The starting design is a 72-residue minibinder directed at an opacity protein from Alteromonadaceae. The target sequence shown may be one domain of that protein.

Target: MKKTLLACLLAVASTTANADWNAGLSYINLSDSDDGMDMSLGGIVGHASYDYAISDKFTLVPEFRLGVGVTDDEMVVFATPVEVELDLFSAFSVRAQYEVTEQLYVFANPSYGYAKFKITIPAFSESDSDGDWEFGYGAGAGYQVSDSTALEVRYESFDGTGALSAGVSFSF

Starting design: MSMKEKKAAMKQLMVDSKKVVDRRKAEGLGSEDELEAELEALFEQAFGGEPTWLQRVFFRIIVLVSKVFLRQ

Modelled complex:
């Protein structure tokens, strides 16, 4: 499954040949420090997006993201060690993007995201997974290091769960 | 719901969930579906509002551990 998802993302990136499309990779961290349960889960996310220029400085950017977990978190419940990890992350967003300078842009995005979590109790060789959809919103900034490459950071909230992302985006 | 109230509700949820598992085990009530339903009621009572993604994950962790303990 993970190899198939990665192959699909690479195939999409390789089929576009104009400067209106973007594709890239980012690291995402989902965390919730709002309550007495501190949990932090990391993943690698690929994206594909399209630039609909509205004006010289304002662009609407529909975006699709798909990712998998690469870190886990550990906790103790009823004196039993438990591991949790992000199994799958996906999101559909429409970004409102503003060019602050020729190299610096900022953006805000409403999103509809899906996250599937895998829960493991190693002592009993038990596991379970569960996924859910949630609306979110976020904001970020990007810096163009070249005509075709930008570095981006983004912070999103999906109904109280924070998602911090950093990565690279390539335009085609 | 305030930060202090959320923290207290989460701690109380864990205490109440452990009591449910212990009681069901002592009474010989082995149905995992009924256990999950009772735990869901506790979760709704503790978070009558809208829980975060990760709070829902924490609840699923409580359910899984509780089912494992019931089987023992």
């Amino acid at each position: 499954m993970k190899k198939t998802l990665l192959a699909c993302l690479l195939a999409v990136a390789s089929t576009t040949a104009n400067a209106d499309w973007n594709a890239g990779l980012s690291y995402i961290n989902l965390s919730d420090s709002d309550d007495g349960m501190d949990m932090s889960l990391g993943g690698i996310v690929g994206h594909a997006s399209y630039d609909y220029a509205i004006s010289d400085k304002f662009t609407l950017v529909p975006e699709f993201r798909l990712g998998v977990g690469v870190t886990d978190d550990e906790m103790v419940v009823f004196a039993t060690p438990v591991e949790v990890e992000l199994d799958l992350f996906s999101a559909f967003s429409v970004r409102a993007q503003y060019e602050v300078t020729e190299q610096l842009y900022v953006f805000a995005n409403p999103s509809y995201g899906y996250a599937k979590f895998k829960i493991t109790i190693p002592a009993f060789s038990e596991s379970d997974s569960d996924g859910d959809w949630e609306f979110g919103y976020g904001a970020g900034a990007g810096y163009q290091v070249s005509d075709s490459t930008a570095l981006e950071v983004r912070y999103e909230s999906f109904d109280g769960t924070g998602a911090l992302s950093a990565g690279v985006s390539f335009s085609f | 719901m305030s930060m202090k109230e959320k923290k207290a509700a989460m701690k109380q949820l864990m205490v109440d969930s452990k009591k449910v598992v212990d009681r069901r085990k002592a009474e010989g009530l082995g149905s995992e579906d009924e256990l999950e339903a009772e735990l869901e009621a506790l979760f709704e009572q503790a978070f009558g509002g809208e829980p975060t993604w990760l709070q829902r994950v924490f609840f699923r962790i409580i359910v899984l551990v509780s089912k494992v303990f019931l089987r023992q």

Every binding verdict here comes from a prediction, and the structures too are computed rather than measured.

The binder's third helix lies across the target's strands. At one end, binder W53 and L54 settle among target L30, M39, A115, F117 and F158, and both form backbone hydrogen bonds with target T161. Farther along, binder I61, V65 and F69 cover a hydrophobic patch around target V77 and F78, while binder R56, R60 and R71 pair with acidic side chains. The first helix reaches target loop residues D34 and F78.

## Variant 1

Q: For predicted binding to the target, is the M14I variant an upgrade or a downgrade?

A: An upgrade. In the first helix, M14 only grazes target V77 and F78, whereas I14 rests against F78, and binder S17 joins it there. The compact, branched isoleucine probably seats the aromatic ring better than flexible methionine. This becomes the working design.

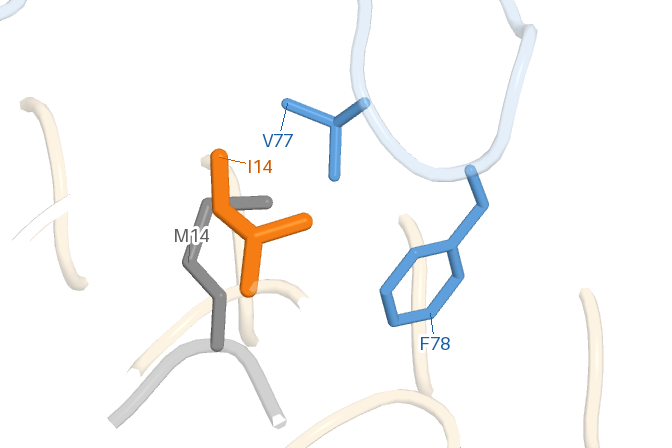
M14I is shown with the old side chain gray, the new one orange, and target V77 and F78 blue. In every panel, a dashed line is a polar contact in that particular model; the description keeps to bonds found in a majority of the models.

## Variant 2

Q: What is the verdict on L54Q: a help, a hindrance, or neither for modelled binding?

A: Neither, really. Leucine contacts target S31, D32, M39, F117 and T161. Glutamine gives up most of these, including the backbone hydrogen bond, and lies against target D32 and D35. That polar neighbourhood may accommodate an amide, but the contacts do not explain why the losses cost so little. L54 stays.

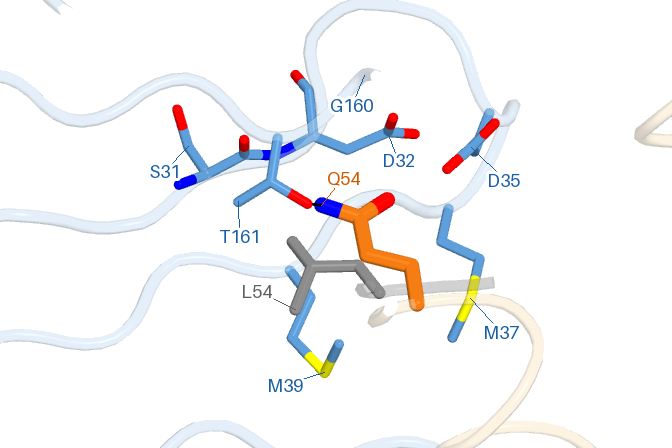
L54Q is shown with target S31, D32, D35, M39 and T161.

## Variant 3

Q: Plainly, is P51A/I61A predicted to help or harm binding?

A: It helps. Loop position 51 only brushes target D159 with either residue. In the third helix, A61 keeps target I119 but loses M75, V82 and V84. Meanwhile binder I62 reaches target V77, and binder W53 gains a backbone hydrogen bond with target D159. A freer loop or a smaller side chain may let the helix resettle, though neither is tested alone. Both substitutions are carried forward.

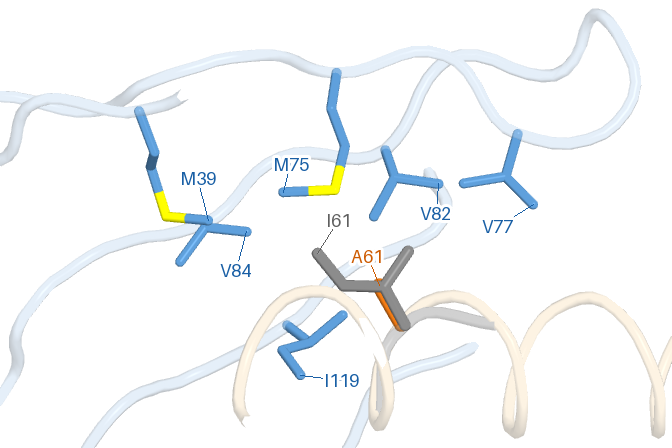
I61A is shown with target M75, V77, V82, V84 and I119.

## Variant 4

Q: Does V57S come out as an upgrade or a downgrade in computed binding?

A: A downgrade. Valine, in the third helix, touches target F117 and I119, while serine retains only F117. Binder W53 also shifts, losing its backbone bond with target D159. A small hydroxyl group probably suits this hydrophobic surface poorly. The working design keeps V57.

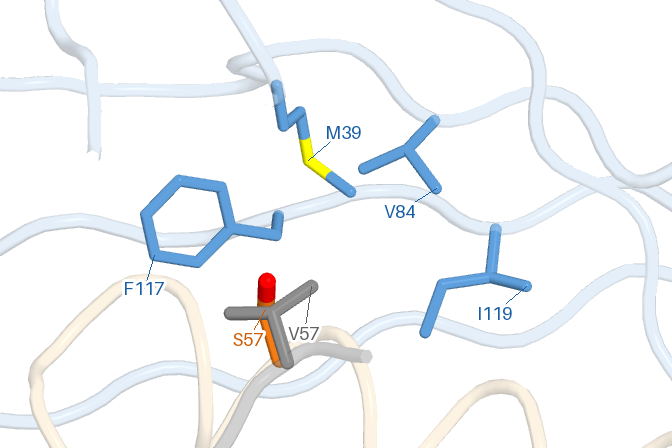
V57S is shown with target M39, V84, F117 and I119.

## Variant 5

Q: Is K7S/Q55I expected to be a help, a hindrance, or neither for binding?

A: Neither. Shortening K7 loosens the first helix's contact with target G36. In the third helix, Q55 scarcely reaches target D32, whereas I55 finds a hydrophobic partner in target M37. Binder R56 loses its salt bridge to target D159, so gains and losses may cancel. Neither substitution is kept.

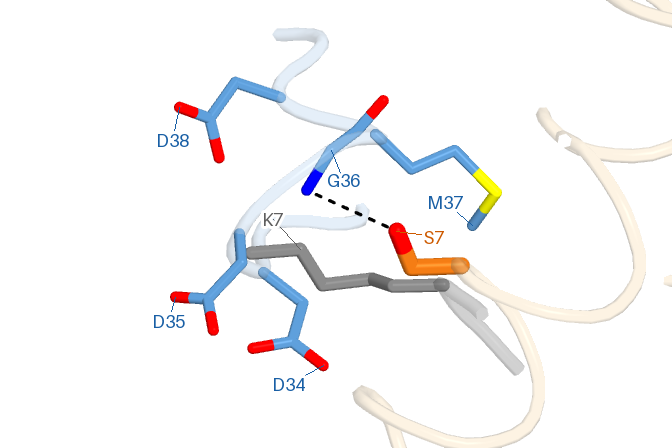
K7S is shown with target D35, G36 and M37.

## Variant 6

Q: Does F58P/V65M help or harm predicted binding?

A: Neither, really. The longer M65 keeps valine's contacts with target V77, F78 and I121 and adds T80 and F124. Earlier in the same helix, P58 holds target M75 but loses M39. Proline can also strain a helix, which might offset methionine's wider reach. The working design is unchanged.

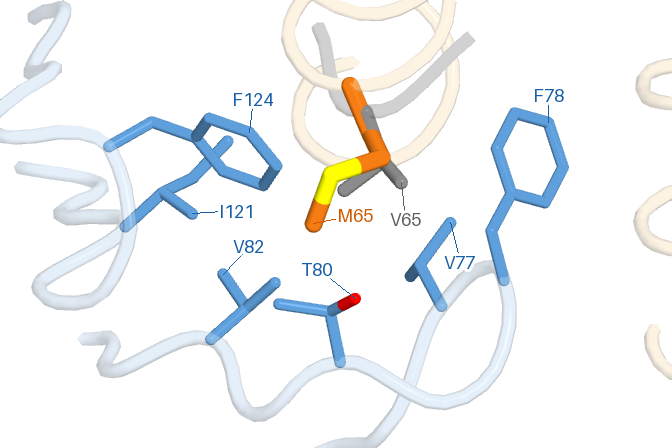
V65M is shown with target V77, F78, T80, I121 and F124.

## Variant 7

Q: For modelled binding, is R60E/V68L an upgrade or a downgrade?

A: A downgrade. In the working design R60 merely skims target I119, but E60 puts a negative charge near target D130. L68 keeps valine's contacts with target F124 and E126 and adds I121. Charge repulsion is the likelier cause, although the substitutions are not separated. Both are dropped.

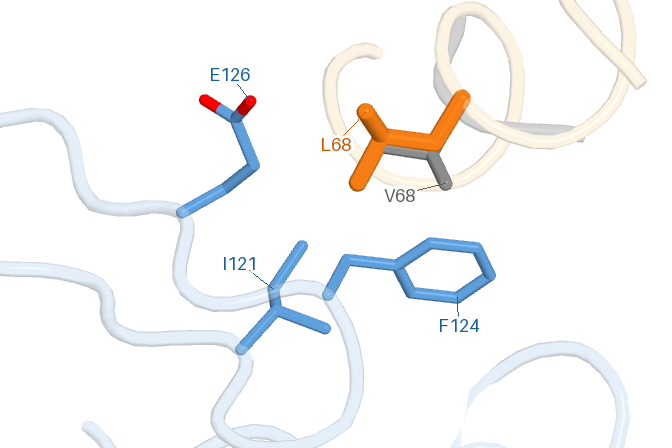
V68L is shown with target I121, F124 and E126.

## Variant 8

Q: What is the predicted verdict on M3R/K7R/F69Q: a help, a hindrance, or neither?

A: Neither. R7 trades lysine's contact with target G36 for salt bridges to D34 and D35, a natural match for this acidic loop. However, R3 loses methionine's contacts with target D32 and D34, possibly cancelling the gain. Q69 meets target F78, as phenylalanine does. None is carried forward.

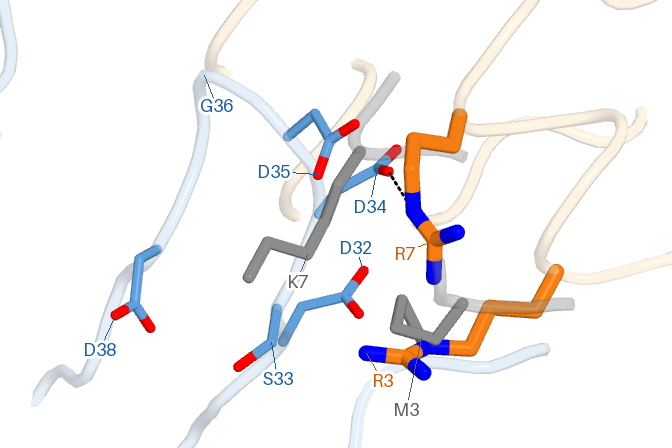
K7R and M3R are shown with target D32, S33, D34, D35 and G36.

## Variant 9

Q: Put plainly, does R56K/F58Q/F69Y help or harm computed binding?

A: It helps. All three lie in the third helix. Y69 stays against target F78 and adds hydrogen bonds to that residue's backbone and to target T80. K56 keeps salt bridges with target E134 and D159 but loses D132, and Q58 preserves the contacts with target M39 and M75. Tyrosine's hydroxyl is a plausible contributor, but the credit belongs to the set, which enters the working design.

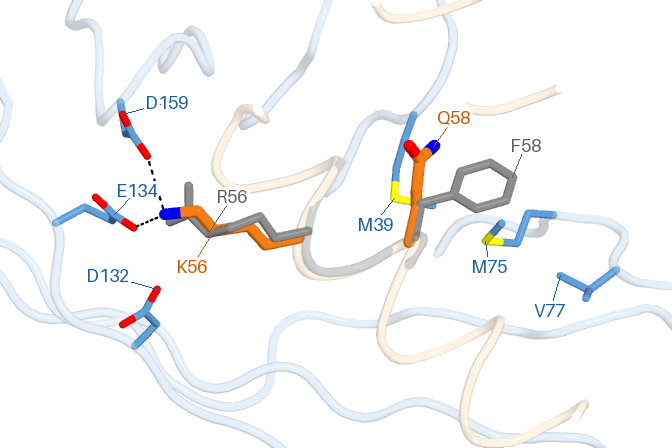
R56K and F58Q are shown with target M39, M75, D132, E134 and D159.

## Variant 10

Q: Is V57P/Y69F a predicted upgrade or downgrade for binding?

A: An upgrade. P57 keeps target F117 but loses I119, and restoring F69 removes tyrosine's hydrogen bonds while retaining contact with target F78. Elsewhere, salt bridges form from binder K4 to target D35 and from binder K56 to target D132. Proline near the start of the helix may adjust how it sits, but the local contacts do not explain the gain. Both substitutions are adopted.

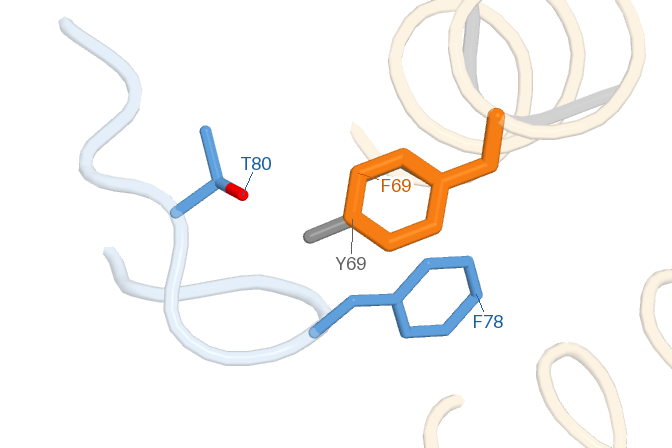
Y69F is shown with target F78 and T80.

## Variant 11

Q: Is K11A/W53L/K56R a help, a hindrance, or neither for modelled binding?

A: Neither, really. Binder position 11 has no lasting target contact either way. L53 gives up tryptophan's reach to target F89, Y114 and F158, among others, but keeps A115 and the T161 backbone bond and gains F117. R56 adds a salt bridge to target D159, perhaps compensating for the lost ring. The working design stands.

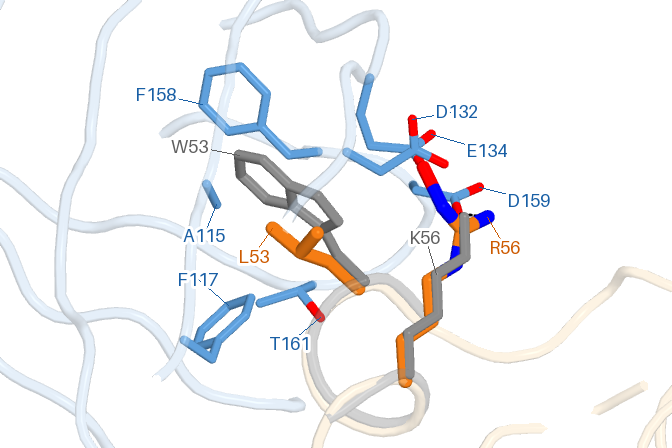
W53L and K56R are shown with target A115, F117, D132, E134, D159 and T161.

## Variant 12

Q: Is K18I/L54N/L64M expected to help or harm binding?

A: It harms, by a wide margin. I18 still meets target F78, and M64 adds target I119 to leucine's contacts. N54 changes more, losing target L41 and F117, among others, and hydrogen bonding to the backbone of target L30 and M39. Burying an amide there may be costly. Yet L54Q is tolerated, so polarity alone is not the explanation, and the other substitutions may contribute. All are discarded.

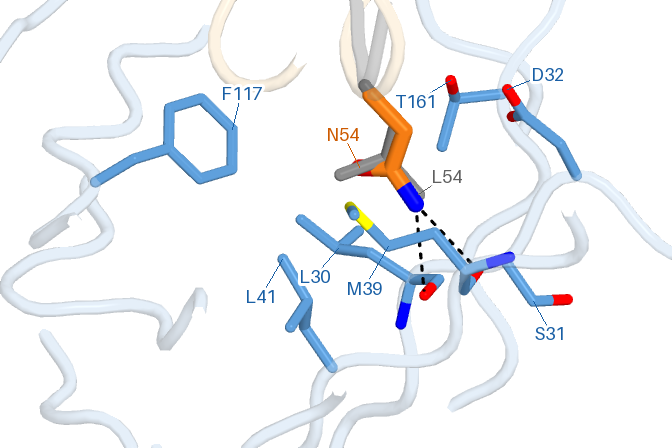
L54N is shown with target L30, M39, L41, F117 and T161.

## Variant 13

Q: For computed binding, is K7M/K56L an upgrade or a downgrade?

A: Neither; a sideways move. M7 loses the hydrogen bond to the backbone of target G36 and lies along D32, D34 and D38. L56 touches target D132 but cannot keep lysine's salt bridges to D132 and E134. Binder R60 now pairs with target D128 and D130, which may make up the difference. Both lysines stay.

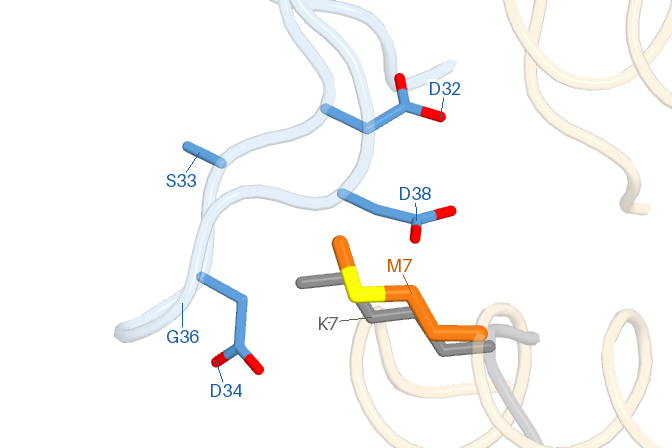
K7M is shown with target D32, D34, G36 and D38.

## Variant 14

Q: What do the predictions make of W53I/A61E: a help, a hindrance, or neither?

A: A large hindrance. I53 loses target F89, G113, Y114 and F158, along with the backbone bond to T161. E61 presses a charge against target M75, V82 and I119, hydrophobic residues that alanine hardly reaches. Since leucine at 53 is tolerated in another combination, the misplaced charge or isoleucine's branched shape may matter more than the missing ring. Neither is kept.

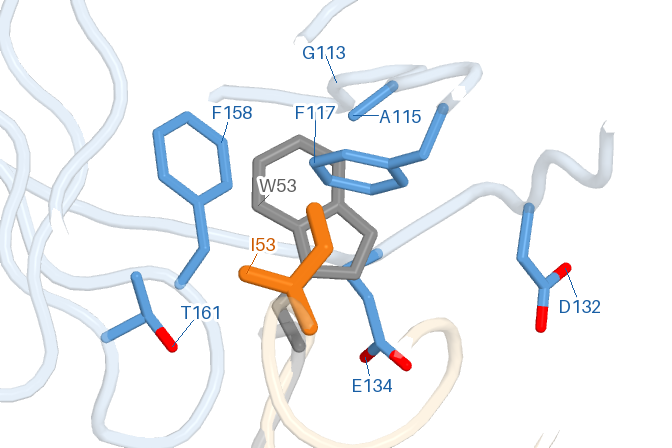
W53I is shown with target G113, A115, E134, F158 and T161.

## Variant 15

Q: Does A51M/R60Q/R71L help or harm modelled binding?

A: It harms. M51 loses alanine's faint contact with target D159, and Q60 hydrogen bonds to target D130, which arginine simply touches. Near the binder's end, L71 forfeits the salt bridge to target E126. Removing positive charges opposite an acidic surface is a reasonable explanation, though no substitution is isolated. The working design is retained.

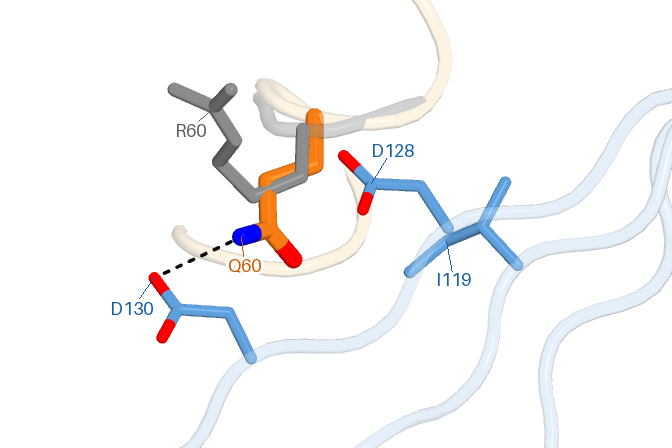
R60Q is shown with target I119, D128 and D130.

## Variant 16

Q: Is T52L/P57W/F69V an upgrade or a downgrade in predicted binding?

A: A steep downgrade. In the loop, L52 loses threonine's hydrogen bond to target D32, and the short V69 nearly loses hold of target F78. W57 extends beyond target F117 to M39, M75 and V84, but binder W53 loses its backbone bond to target T161. The added bulk may displace the helix, although any of the three could be responsible. None is adopted.

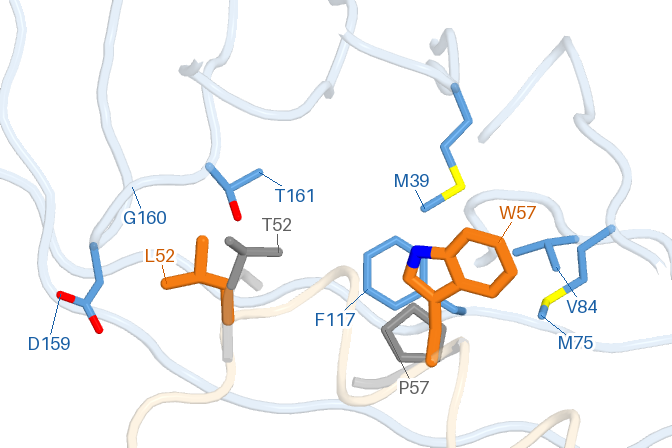
P57W and T52L are shown with target M39, M75, V84, F117, D159 and G160.

## Variant 17

Q: Is R60H a help, a hindrance, or neither for expected binding?

A: Neither, really. Histidine keeps the contact with target D130 and adds a hydrogen bond to it, while binder K4 loses its salt bridge to target D35. This suggests that a hydrogen-bonding side chain can stand in for arginine here. R60 stays.

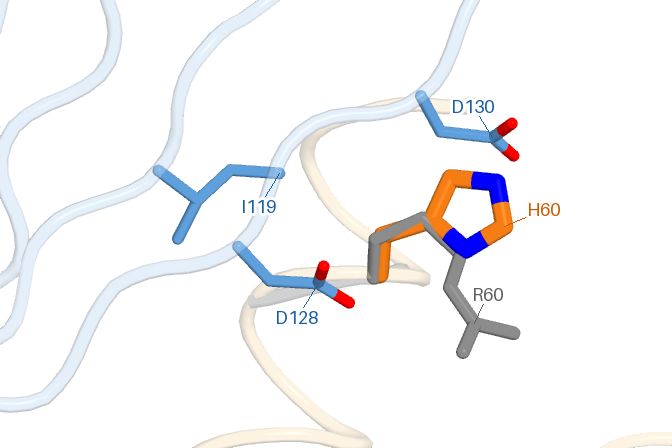
R60H is shown with target I119, D128 and D130.

## The resulting design

The best design overall is variant 10, whose predicted binding is far better than the start's, with a confidently modelled interface. It carries M14I/P51A/R56K/V57P/F58Q/I61A, position 69 having returned to phenylalanine.

Final design: MSMKEKKAAMKQLIVDSKKVVDRRKAEGLGSEDELEAELEALFEQAFGGEATWLQKPQFRAIVLVSKVFLRQ

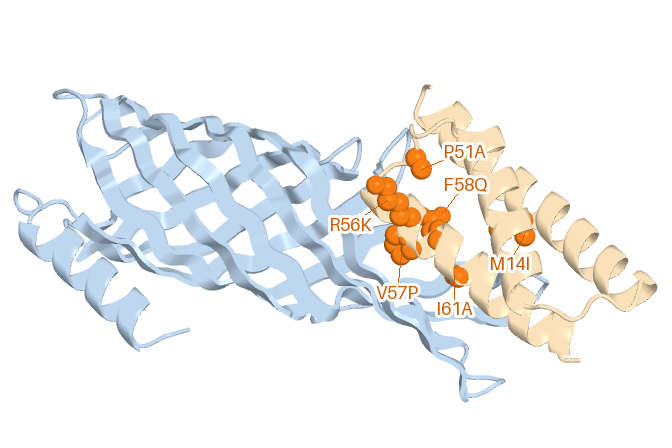
The whole final complex is shown with the target pale blue, the binder pale orange, and side chains that differ from the start as orange spheres.

## What this target wants

The predictions favor a helix that covers the target's hydrophobic strands and offers basic or hydrogen-bonding groups to the acidic residues alongside. Binder W53 and L54 make the broadest contacts, next to T52 and its hydrogen bond to target D32. Binder L64, V65 and V68 continue the nonpolar face, while I14 and F69 flank target F78. Positions 57 and 61 fare best with small nonpolar residues.

Binder K56, R60 and R71 face the target's acidic residues, with some latitude: histidine serves at 60, and leucine at 56 is tolerated alongside K7M. Position 58 does not need an aromatic ring.

The predictions disfavor serine at 57. With less certainty, because these substitutions come in combinations, they also argue against glutamate at 60 or 61, isoleucine at 53, asparagine at 54, tryptophan at 57, valine at 69, and giving up the polar contacts of T52 or R71.